Substitutions in a minibinder against a bacterial ACT domain-containing protein

The binder covered an exposed strand of its target, a bacterial ACT domain-containing protein, along with a second stretch of sheet and the helix beside it. The target's residues there were a mix of hydrophobic and polar. All structures and binding outcomes here were computed, and none came from an assay.

Target sequence: MNTAYQLTIPVENQPGRLAEVSGILAKEKFNIRAITISSFGSSGFLNIMVDDPKLAHKVLEKEGIKTQLKEVIAVIIDDRPGGMDKLIQYLANEKINIENAYGFVLESHKTAVIVLDVSHIDATRRILEEKGFKTLGTESLATIEPFHYLKY

Starting binder, 63 residues: DERAKRLIAELERGGARVWVLPQGKKLFVNMPAERAEALAELYEELAEEYYREGWIVTLAIYS

Predicted complex (target, then binder):
């Protein structure tokens, strides 16, 4: 039910691709929450978390930038030291393949979100819910006001 | 490797978070945007060691 998405854009030794994509998103007034760059060989992926990923996907495709709208899991945790480490270790012990993981603060000293890019979304969500973790969908992420100096 | 451990410790002291997942050969490095310039050289050194070993290296910068 709580579905979150990120944008995944292949890059092929194109140093200007990040600037091109971020420029389009800024012009269209999207809030970028996080950017990841994954590298292997001469190839890689640019992953972008924005407040409205489905609309951003359409905008980027219209500009000729091939973009994947990829489902991810956003997990709410307490903003405490070691919280993300414990979650990552737990999933690894459950043999969940984690393609990418990153975190950001929703409310300082109270709440953080860990974004999980995993191979088996439904199975991972089920495991997390059985342990009592709460997840967010993109709509919930978009309504959380970024006035806590985390907006850039 | 001892050099990698030192680099990870320095990165984490500087405000980054590093996860080494040997299963799947994945290295995740997360840092706040305001720390990215200061940590760039340390990140590049760590990433190069893992990249040469065939690992997938991911840098996440968040705001």
């Amino acid at each position: 039910m709580n579905t979150a998405y990120q944008l995944t854009i292949p890059v092929e030794n194109q140093p200007g691709r990040l600037a091109e994509v971020s420029g389009i998103l800024a012009k269209e007034k999207f809030n970028i929450r996080a950017i990841t760059i994954s590298s292997f060989g001469s190839s890689g992926f640019l992953n972008i978390m924005v407040d409205d990923p489905k609309l951003a996907h359409k905008v980027l495709e219209k500009e000729g930038i091939k973009t994947q709208l990829k489902e991810v899991i956003a997990v709410i945790i307490d903003d405490r030291p070691g919280g993300m480490d414990k979650l990552i270790q737990y999933l690894a012990n459950e043999k969940i393949n984690i393609e990418n993981a990153y975190g950001f603060v929703l409310e300082s000293h109270k709440t953080a979100v860990i974004v999980l890019d995993v191979s088996h979304i439904d199975a991972t969500r089920r495991i997390l819910e059985e342990k009592g973790f709460k997840t967010l969908g993109t709509e919930s992420l978009a309504t959380i006001e970024p006035f806590h100096y985390l907006k850039y | 490797d001892e050099r990698a451990k030192r680099l990870i410790a320095e990165l984490e002291r500087g405000g980054a978070r590093v996860w080494v997942l040997p299963q799947g050969k994945k290295l995740f490095v997360n840092m706040p945007a305001e720390r990215a310039e200061a940590l760039a050289e340390l990140y590049e050194e760590l990433a190069e060691e893992y990249y040469r070993e065939g690992w997938i290296v991911t840098l996440a910068i968040y705001s």

At the start, the binder's third strand paired with the target's backbone at Ile35, Ile37 and Ser39. Its second strand lay across target residues 97 to 102, and its first faced the target helix around Met84 and Ile88. A script chose the substitutions, all in the binder, and each trial was built on the running best and compared with it.

The first trial put lysine in place of Arg17. On this prediction, binding would be about the same. The arginine had only grazed the target's Gly82 and Asp85, and the lysine made no lasting contact, so there was probably little to lose by exchanging these positive charges. The starting design stayed.

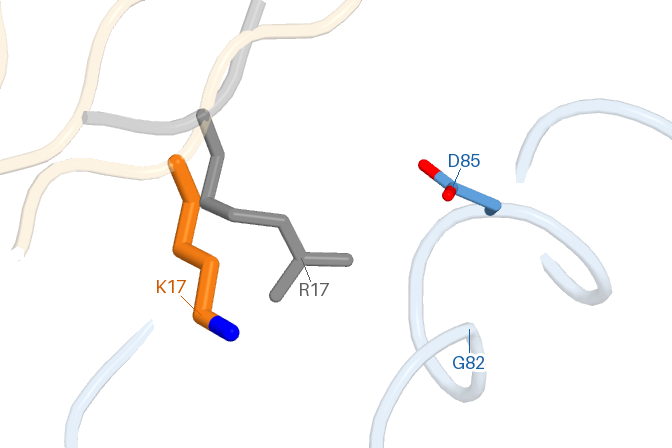
Lysine in place of Arg17 near target Gly82 and Asp85, with the old side chain gray, the new one orange and target residues blue. In every panel, a dashed line is a polar contact in that particular model; the text counts only contacts that most of the models share.

With lysine in place of Val57 and phenylalanine in place of Tyr62, predicted binding was about unchanged. Position 57 kept its hydrogen bond to the target's Ser39, a main-chain bond that needs no particular side chain. The ring at 62 stayed against the target's Phe104 and traded Ala34 for Val105, suggesting that the tyrosine hydroxyl was dispensable. Neither substitution was kept.

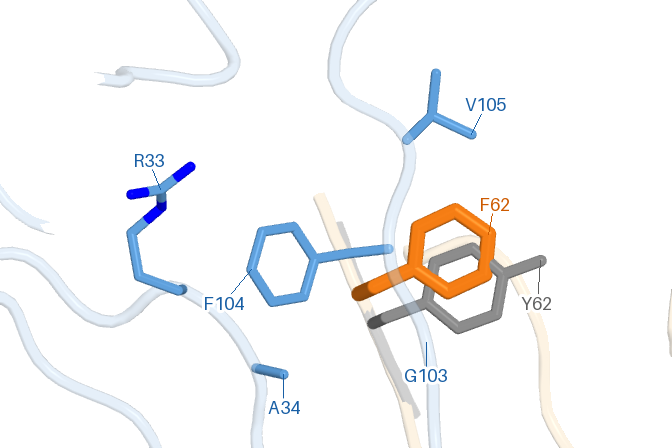
Phenylalanine in place of Tyr62, with target Ala34, Phe104 and Val105.

In silico, arginine in place of Phe28 lowered affinity. The phenylalanine had rested across the target's Ile98 to Ala101, and the variant could not be placed reliably on the target. A flexible, charged side chain was presumably a poor replacement for that flat ring, even with the target's Glu99 nearby. Phe28 stayed.

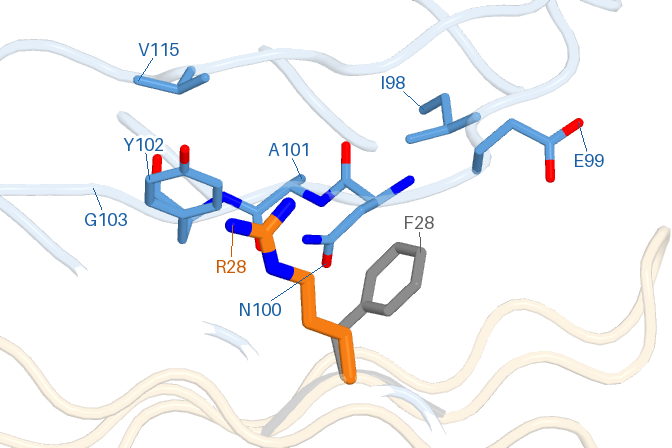
Arginine in place of Phe28, laid onto the earlier design's pose, with target Ile98 to Gly103.

Tryptophan in place of Gln23 made little difference to predicted binding and was not adopted. This loop glutamine had only brushed the target's Ala92 and Lys95. The variant's pose was uncertain, leaving no evidence that the large ring had found a use.

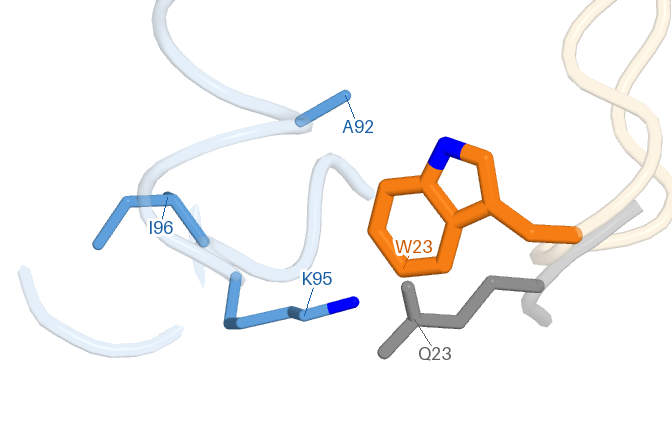
Tryptophan in place of Gln23, with target Ala92, Lys95 and Ile96.

With isoleucine in place of Val57 and phenylalanine in place of Leu59, the binder was expected to bind less well. The original residues had paired through their backbones with the target's Ser39 and Ile37. Extra bulk may have disturbed that pairing, but the variant had no dependable pose and neither substitution could be singled out. Both were dropped.

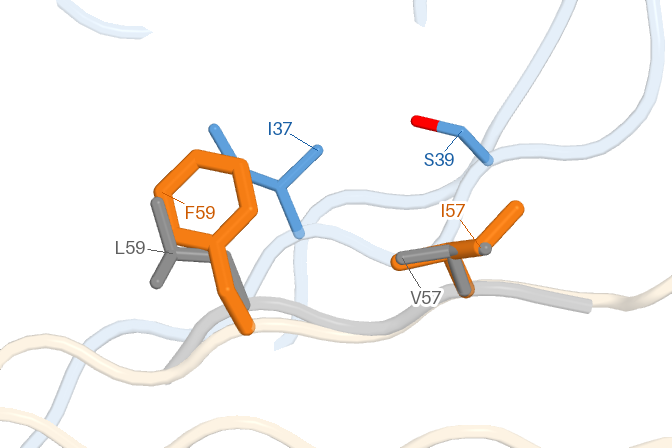
Isoleucine in place of Val57 and phenylalanine in place of Leu59, with target Ile37 and Ser39.

Lysine in place of Tyr62 lowered computed affinity and was discarded. The tyrosine had leaned on the target's Ala34 and Phe104, whereas the lysine variant found no convincing position. Given the earlier tolerance of phenylalanine, this nonpolar patch seemed to suit a ring better than a charge.

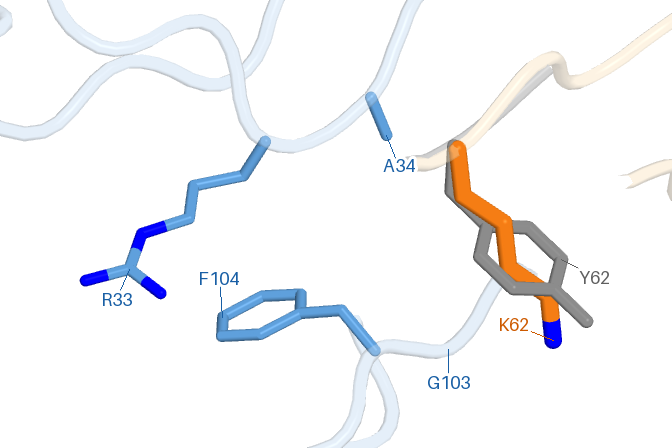
Lysine in place of Tyr62, with target Arg33, Ala34, Gly103 and Phe104.

Threonine in place of Ile56 would, on this prediction, leave binding much as it was. Both side chains branch close to the backbone, and both touched the target's Phe40. Elsewhere, the binder's Asn30 gained a hydrogen bond to the backbone of target Gly103, while its Lys26 lost one to target Asn97. The running best did not change.

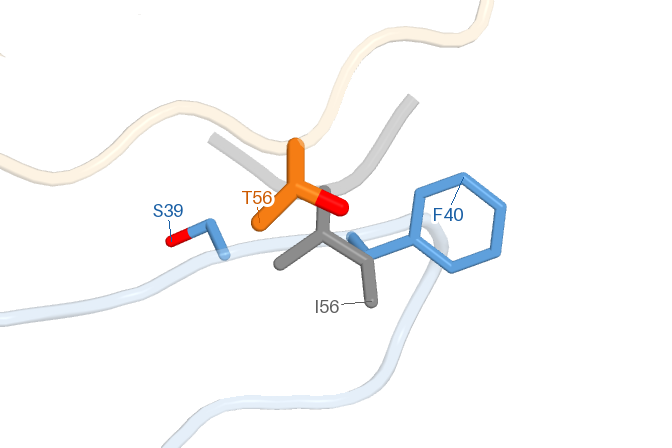
Threonine in place of Ile56, with target Ser39 and Phe40.

With phenylalanine in place of Tyr51 and valine in place of Ala60, the binder was predicted to bind about as well as before. Tyr51 had hydrogen-bonded to the backbone of the target's Gly41, and Ala60 had sat against the target's Thr36 and Tyr102. The new pose was too uncertain to explain the tie, and the pair was not kept.

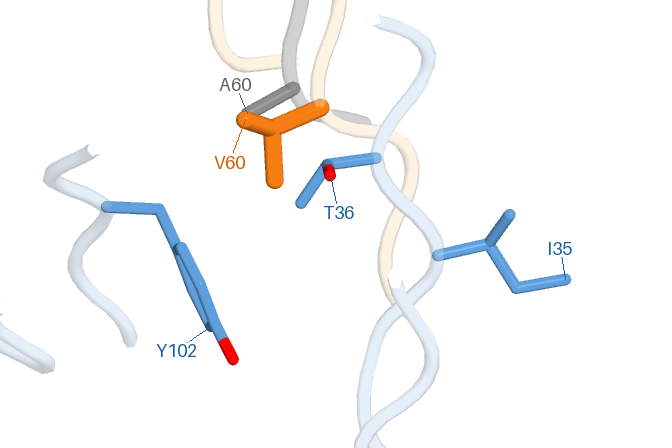
Valine in place of Ala60, with target Ile35, Thr36 and Tyr102.

In silico, asparagine in place of both Leu59 and Tyr62 reduced affinity. Leu59 had paired with the target's Ile37, and Tyr62 had covered its Ala34 and Phe104, but no trustworthy pose emerged for the variant. Losing the ring at 62 would fit the lysine result, though position 59 could also have contributed. The starting design stayed.

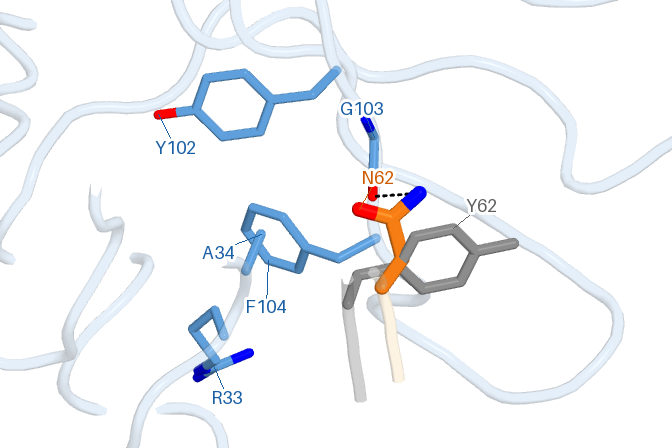
Asparagine in place of Tyr62, with target Arg33, Ala34 and Tyr102 to Phe104.

Phenylalanine in place of Arg17, together with glutamine in place of Gly24, strengthened predicted binding. Where the arginine had hardly made contact, Phe17 settled against the target's hydrophobic Met84 and Val105. Gly24 had had no stable partner, but Gln24 hydrogen-bonded to the backbone of the target's Ile96 and Ile98. The binder's Trp19 reached target Ala101 and Tyr102 while losing its hydrogen bond to Asp85, and the salt bridge from binder Lys26 to target Glu99 disappeared. Either substitution could have supplied the gain, and both entered the running best.

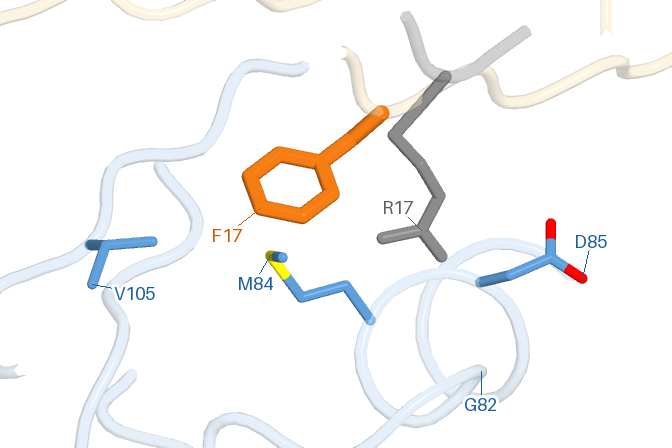
Phenylalanine in place of Arg17, with target Gly82, Met84, Asp85 and Val105.

With phenylalanine in place of Trp19 and isoleucine in place of Leu21, the binder was expected to bind better. The smaller ring kept the target's Met84, Asp85 and Ile88, and exchanged Ala101 and Tyr102 for Ile114. Ile21 held the target's Ile88 and Ile98 but let go of Ala92, while the binder's Gln23 gained a hydrogen bond to target Asn93. Since both positions stayed hydrophobic, a better match of shape was the likely explanation. The pair was carried forward, with the credit undivided.

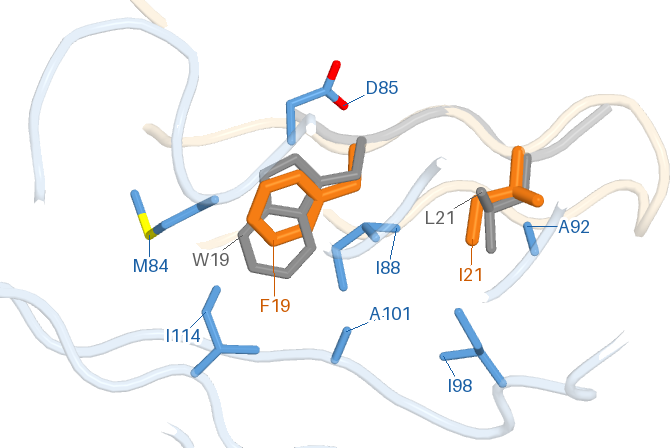
Phenylalanine in place of Trp19 and isoleucine in place of Leu21, with target Met84, Ile88, Ile98 and Ile114.

Alanine in place of Ile21 with asparagine in place of Ser63 cut computed affinity sharply, and both were rejected. Ile21 had touched the target's Ile88 and Ile98, and the terminal Ser63 had been hydrogen-bonding to its Ile32 and Arg33. The variant had no reliable pose. Shrinking a hydrophobic contact to a methyl group could be costly, but so could disturbing the strand's end.

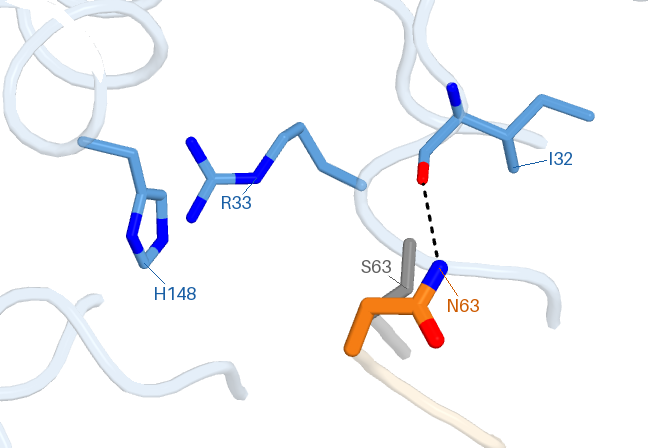
Asparagine in place of Ser63, with target Ile32, Arg33 and His148.

On this prediction, serine in place of Glu34 and glutamine in place of Tyr51 would weaken binding. The binder's Glu34 had just reached the target's Tyr149, and the serine had no regular contact. Gln51 hydrogen-bonded to the target's Ser39, where the tyrosine had simply rested against it. These small contact changes did not clearly explain the loss, and neither substitution was retained.

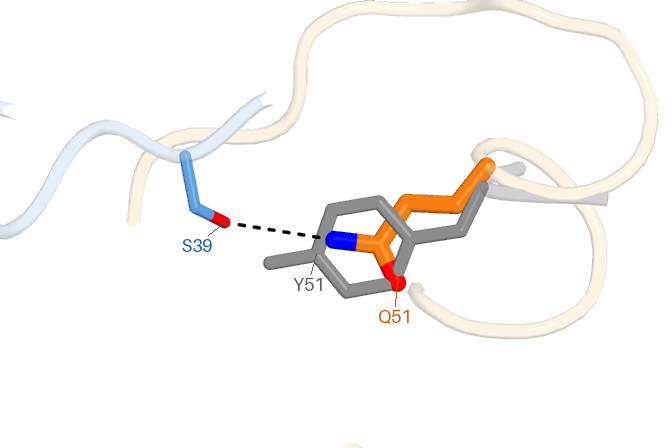
Glutamine in place of Tyr51, with target Ser39.

With leucine in place of Gln24 and tryptophan in place of Ile61, the binder was predicted to bind far worse. Leucine has no amide to repeat the glutamine's hydrogen bonds to the target's Ile96 and Ile98, and tryptophan may have crowded the backbone pairing with its Ile35. Without a credible pose, both remained possibilities. The running best stood.

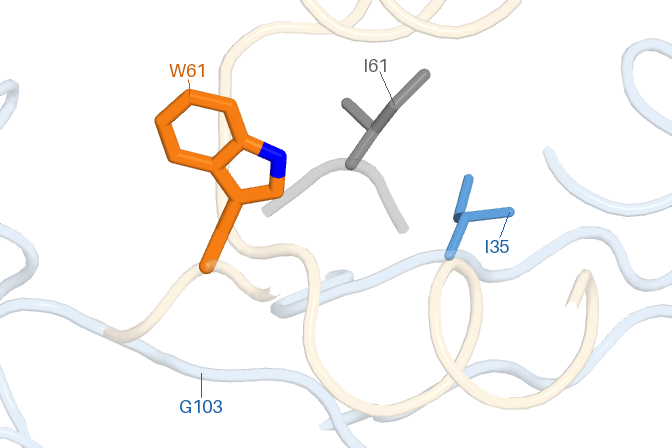
Tryptophan in place of Ile61, laid onto the earlier design's pose, with target Ile35 and Gly103.

Valine in place of Phe19 with serine in place of Ala60 lowered modelled affinity. Val19 kept the target's Ile88 but lost Met84, Asp85 and Ile114, as might be expected of a much shorter side chain. Ser60 stayed against the target's Thr36 and Tyr102 and added a hydrogen bond to Asn100, while the binder's Asn30 lost its bond to target Gly103. Either substitution might have done harm, and both were dropped.

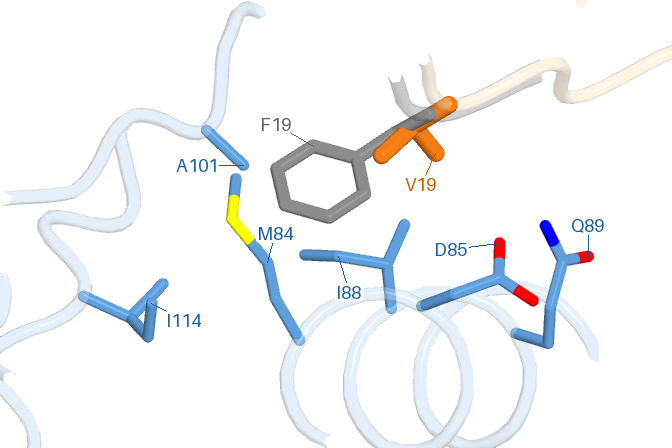
Valine in place of Phe19, with target Met84, Asp85, Ile88 and Ile114.

Serine in place of Leu59, on its own, weakened predicted binding. The leucine's backbone had hydrogen-bonded to the target's Ile37, whereas the serine only skimmed Thr36 and Ile37. The binder's Val20 also lost a hydrogen bond to target Gln89. The strand pairing seemed to have loosened, and Leu59 remained in the running best.

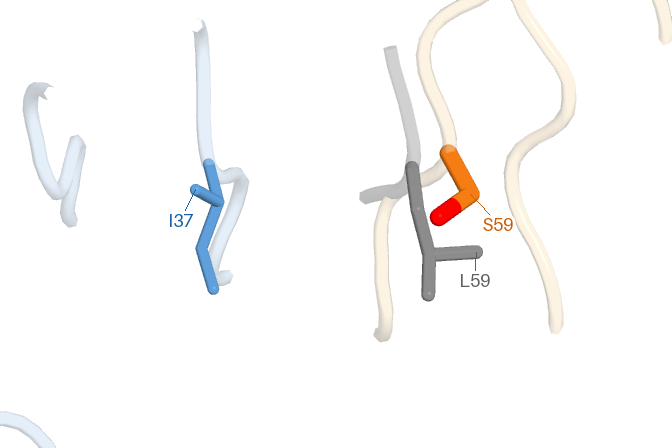
Serine in place of Leu59, with target Ile37.

With glycine in place of Ala60, the binder was expected to bind far better. The alanine had pressed against the target's Thr36 and Tyr102, while the glycine made only faint contact with Ile35 and Thr36. Further off, the binder's Phe17 left target Met84 and gained Phe104, Ala112 and Ile114. Removing the methyl group may have let the binder reseat, with that ring deeper in hydrophobic surroundings. Valine's earlier tie, in a different design with a second substitution, cautioned against a simple rule of size. Gly60 was carried forward.

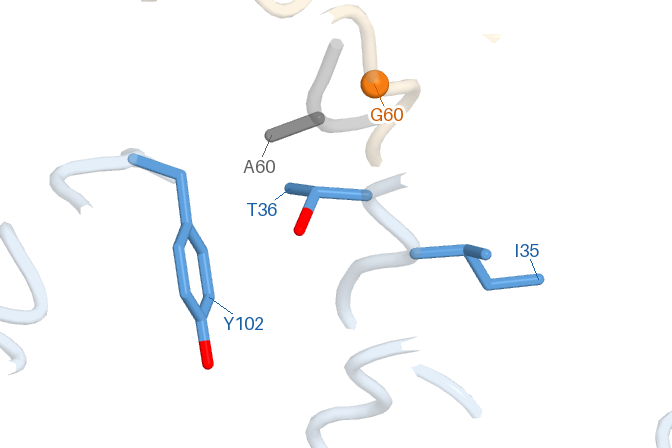
Glycine in place of Ala60, with target Ile35, Thr36 and Tyr102.

Serine in place of Leu59, now beside Gly60, raised affinity in silico. This time the serine preserved the leucine's backbone bond to the target's Ile37, and the binder's Phe17 regained target Met84, although its Val20 and Gln23 lost hydrogen bonds to the target helix. Only position 60 distinguished this from the earlier serine trial, so the glycine apparently allowed an arrangement that alanine had not. This became the running best.

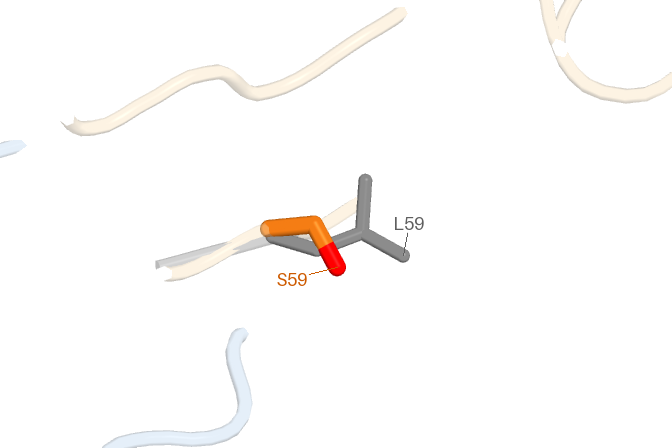
Serine in place of Leu59, with no target residue close enough to be drawn.

On this prediction, serine in place of Gly60 would make binding far weaker. The serine bore against the target's Thr36, which the glycine had scarcely touched. In the binder, Ser59 lost its backbone bond to target Ile37, and Thr58 came away from target Ser38. Even a small side chain here seemed to push the paired strands apart, and Gly60 stayed.

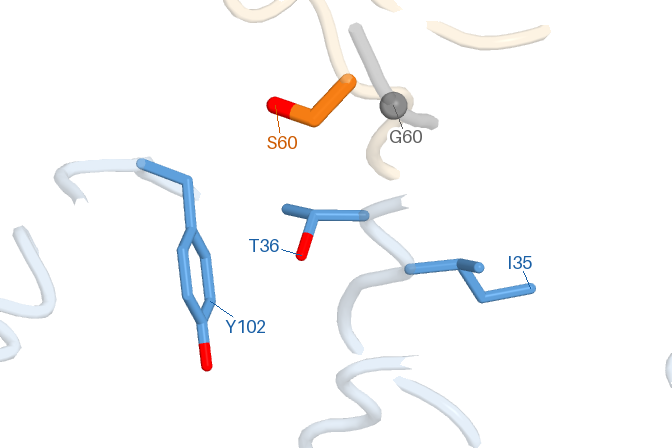
Serine in place of Gly60, with target Ile35, Thr36 and Tyr102.

The best design overall carried Phe17, Phe19, Ile21, Gln24, Ser59 and Gly60. It was predicted to bind far better than the start, and its interface was modelled with confidence.

Final binder: DERAKRLIAELERGGAFVFVIPQQKKLFVNMPAERAEALAELYEELAEEYYREGWIVTSGIYS

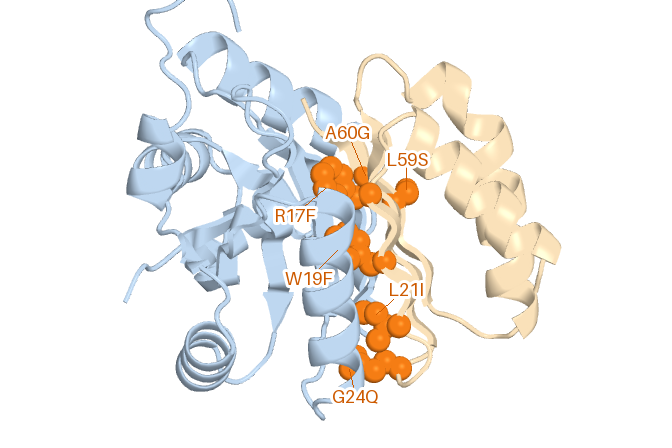
The whole final complex, with the target pale blue, the binder pale orange and side chains that differ from the start as orange spheres.

The predictions favored hydrophobic side chains on the binder's first strand: phenylalanines at 17 and 19, reaching between them the target's Met84, Ile88, Phe104, Val105 and Ile114, and isoleucine at 21 against its Ile98. They also favored a ring at binder position 28, over target Glu99 to Ala101, and another at 62, against target Ala34 and Phe104. Polar side chains suited the target's exposed backbone, with binder Gln24 and Lys26 bonding around Ile96 to Ile98 and Asn30 bonding to Gly103.

Along the binder's third strand, the predictions favored intact backbone pairing with the target's Arg33, Ile35 and Ile37. Glycine at 60 gave the clearest single gain, and serine at 59 helped only alongside it. They argued against a positive charge at 28 or 62, and against serine in place of that glycine. Less certainly, since these came in paired substitutions, they discouraged shrinking 19 or 21, removing the amide at 24, and adding bulky rings at 59 or 61.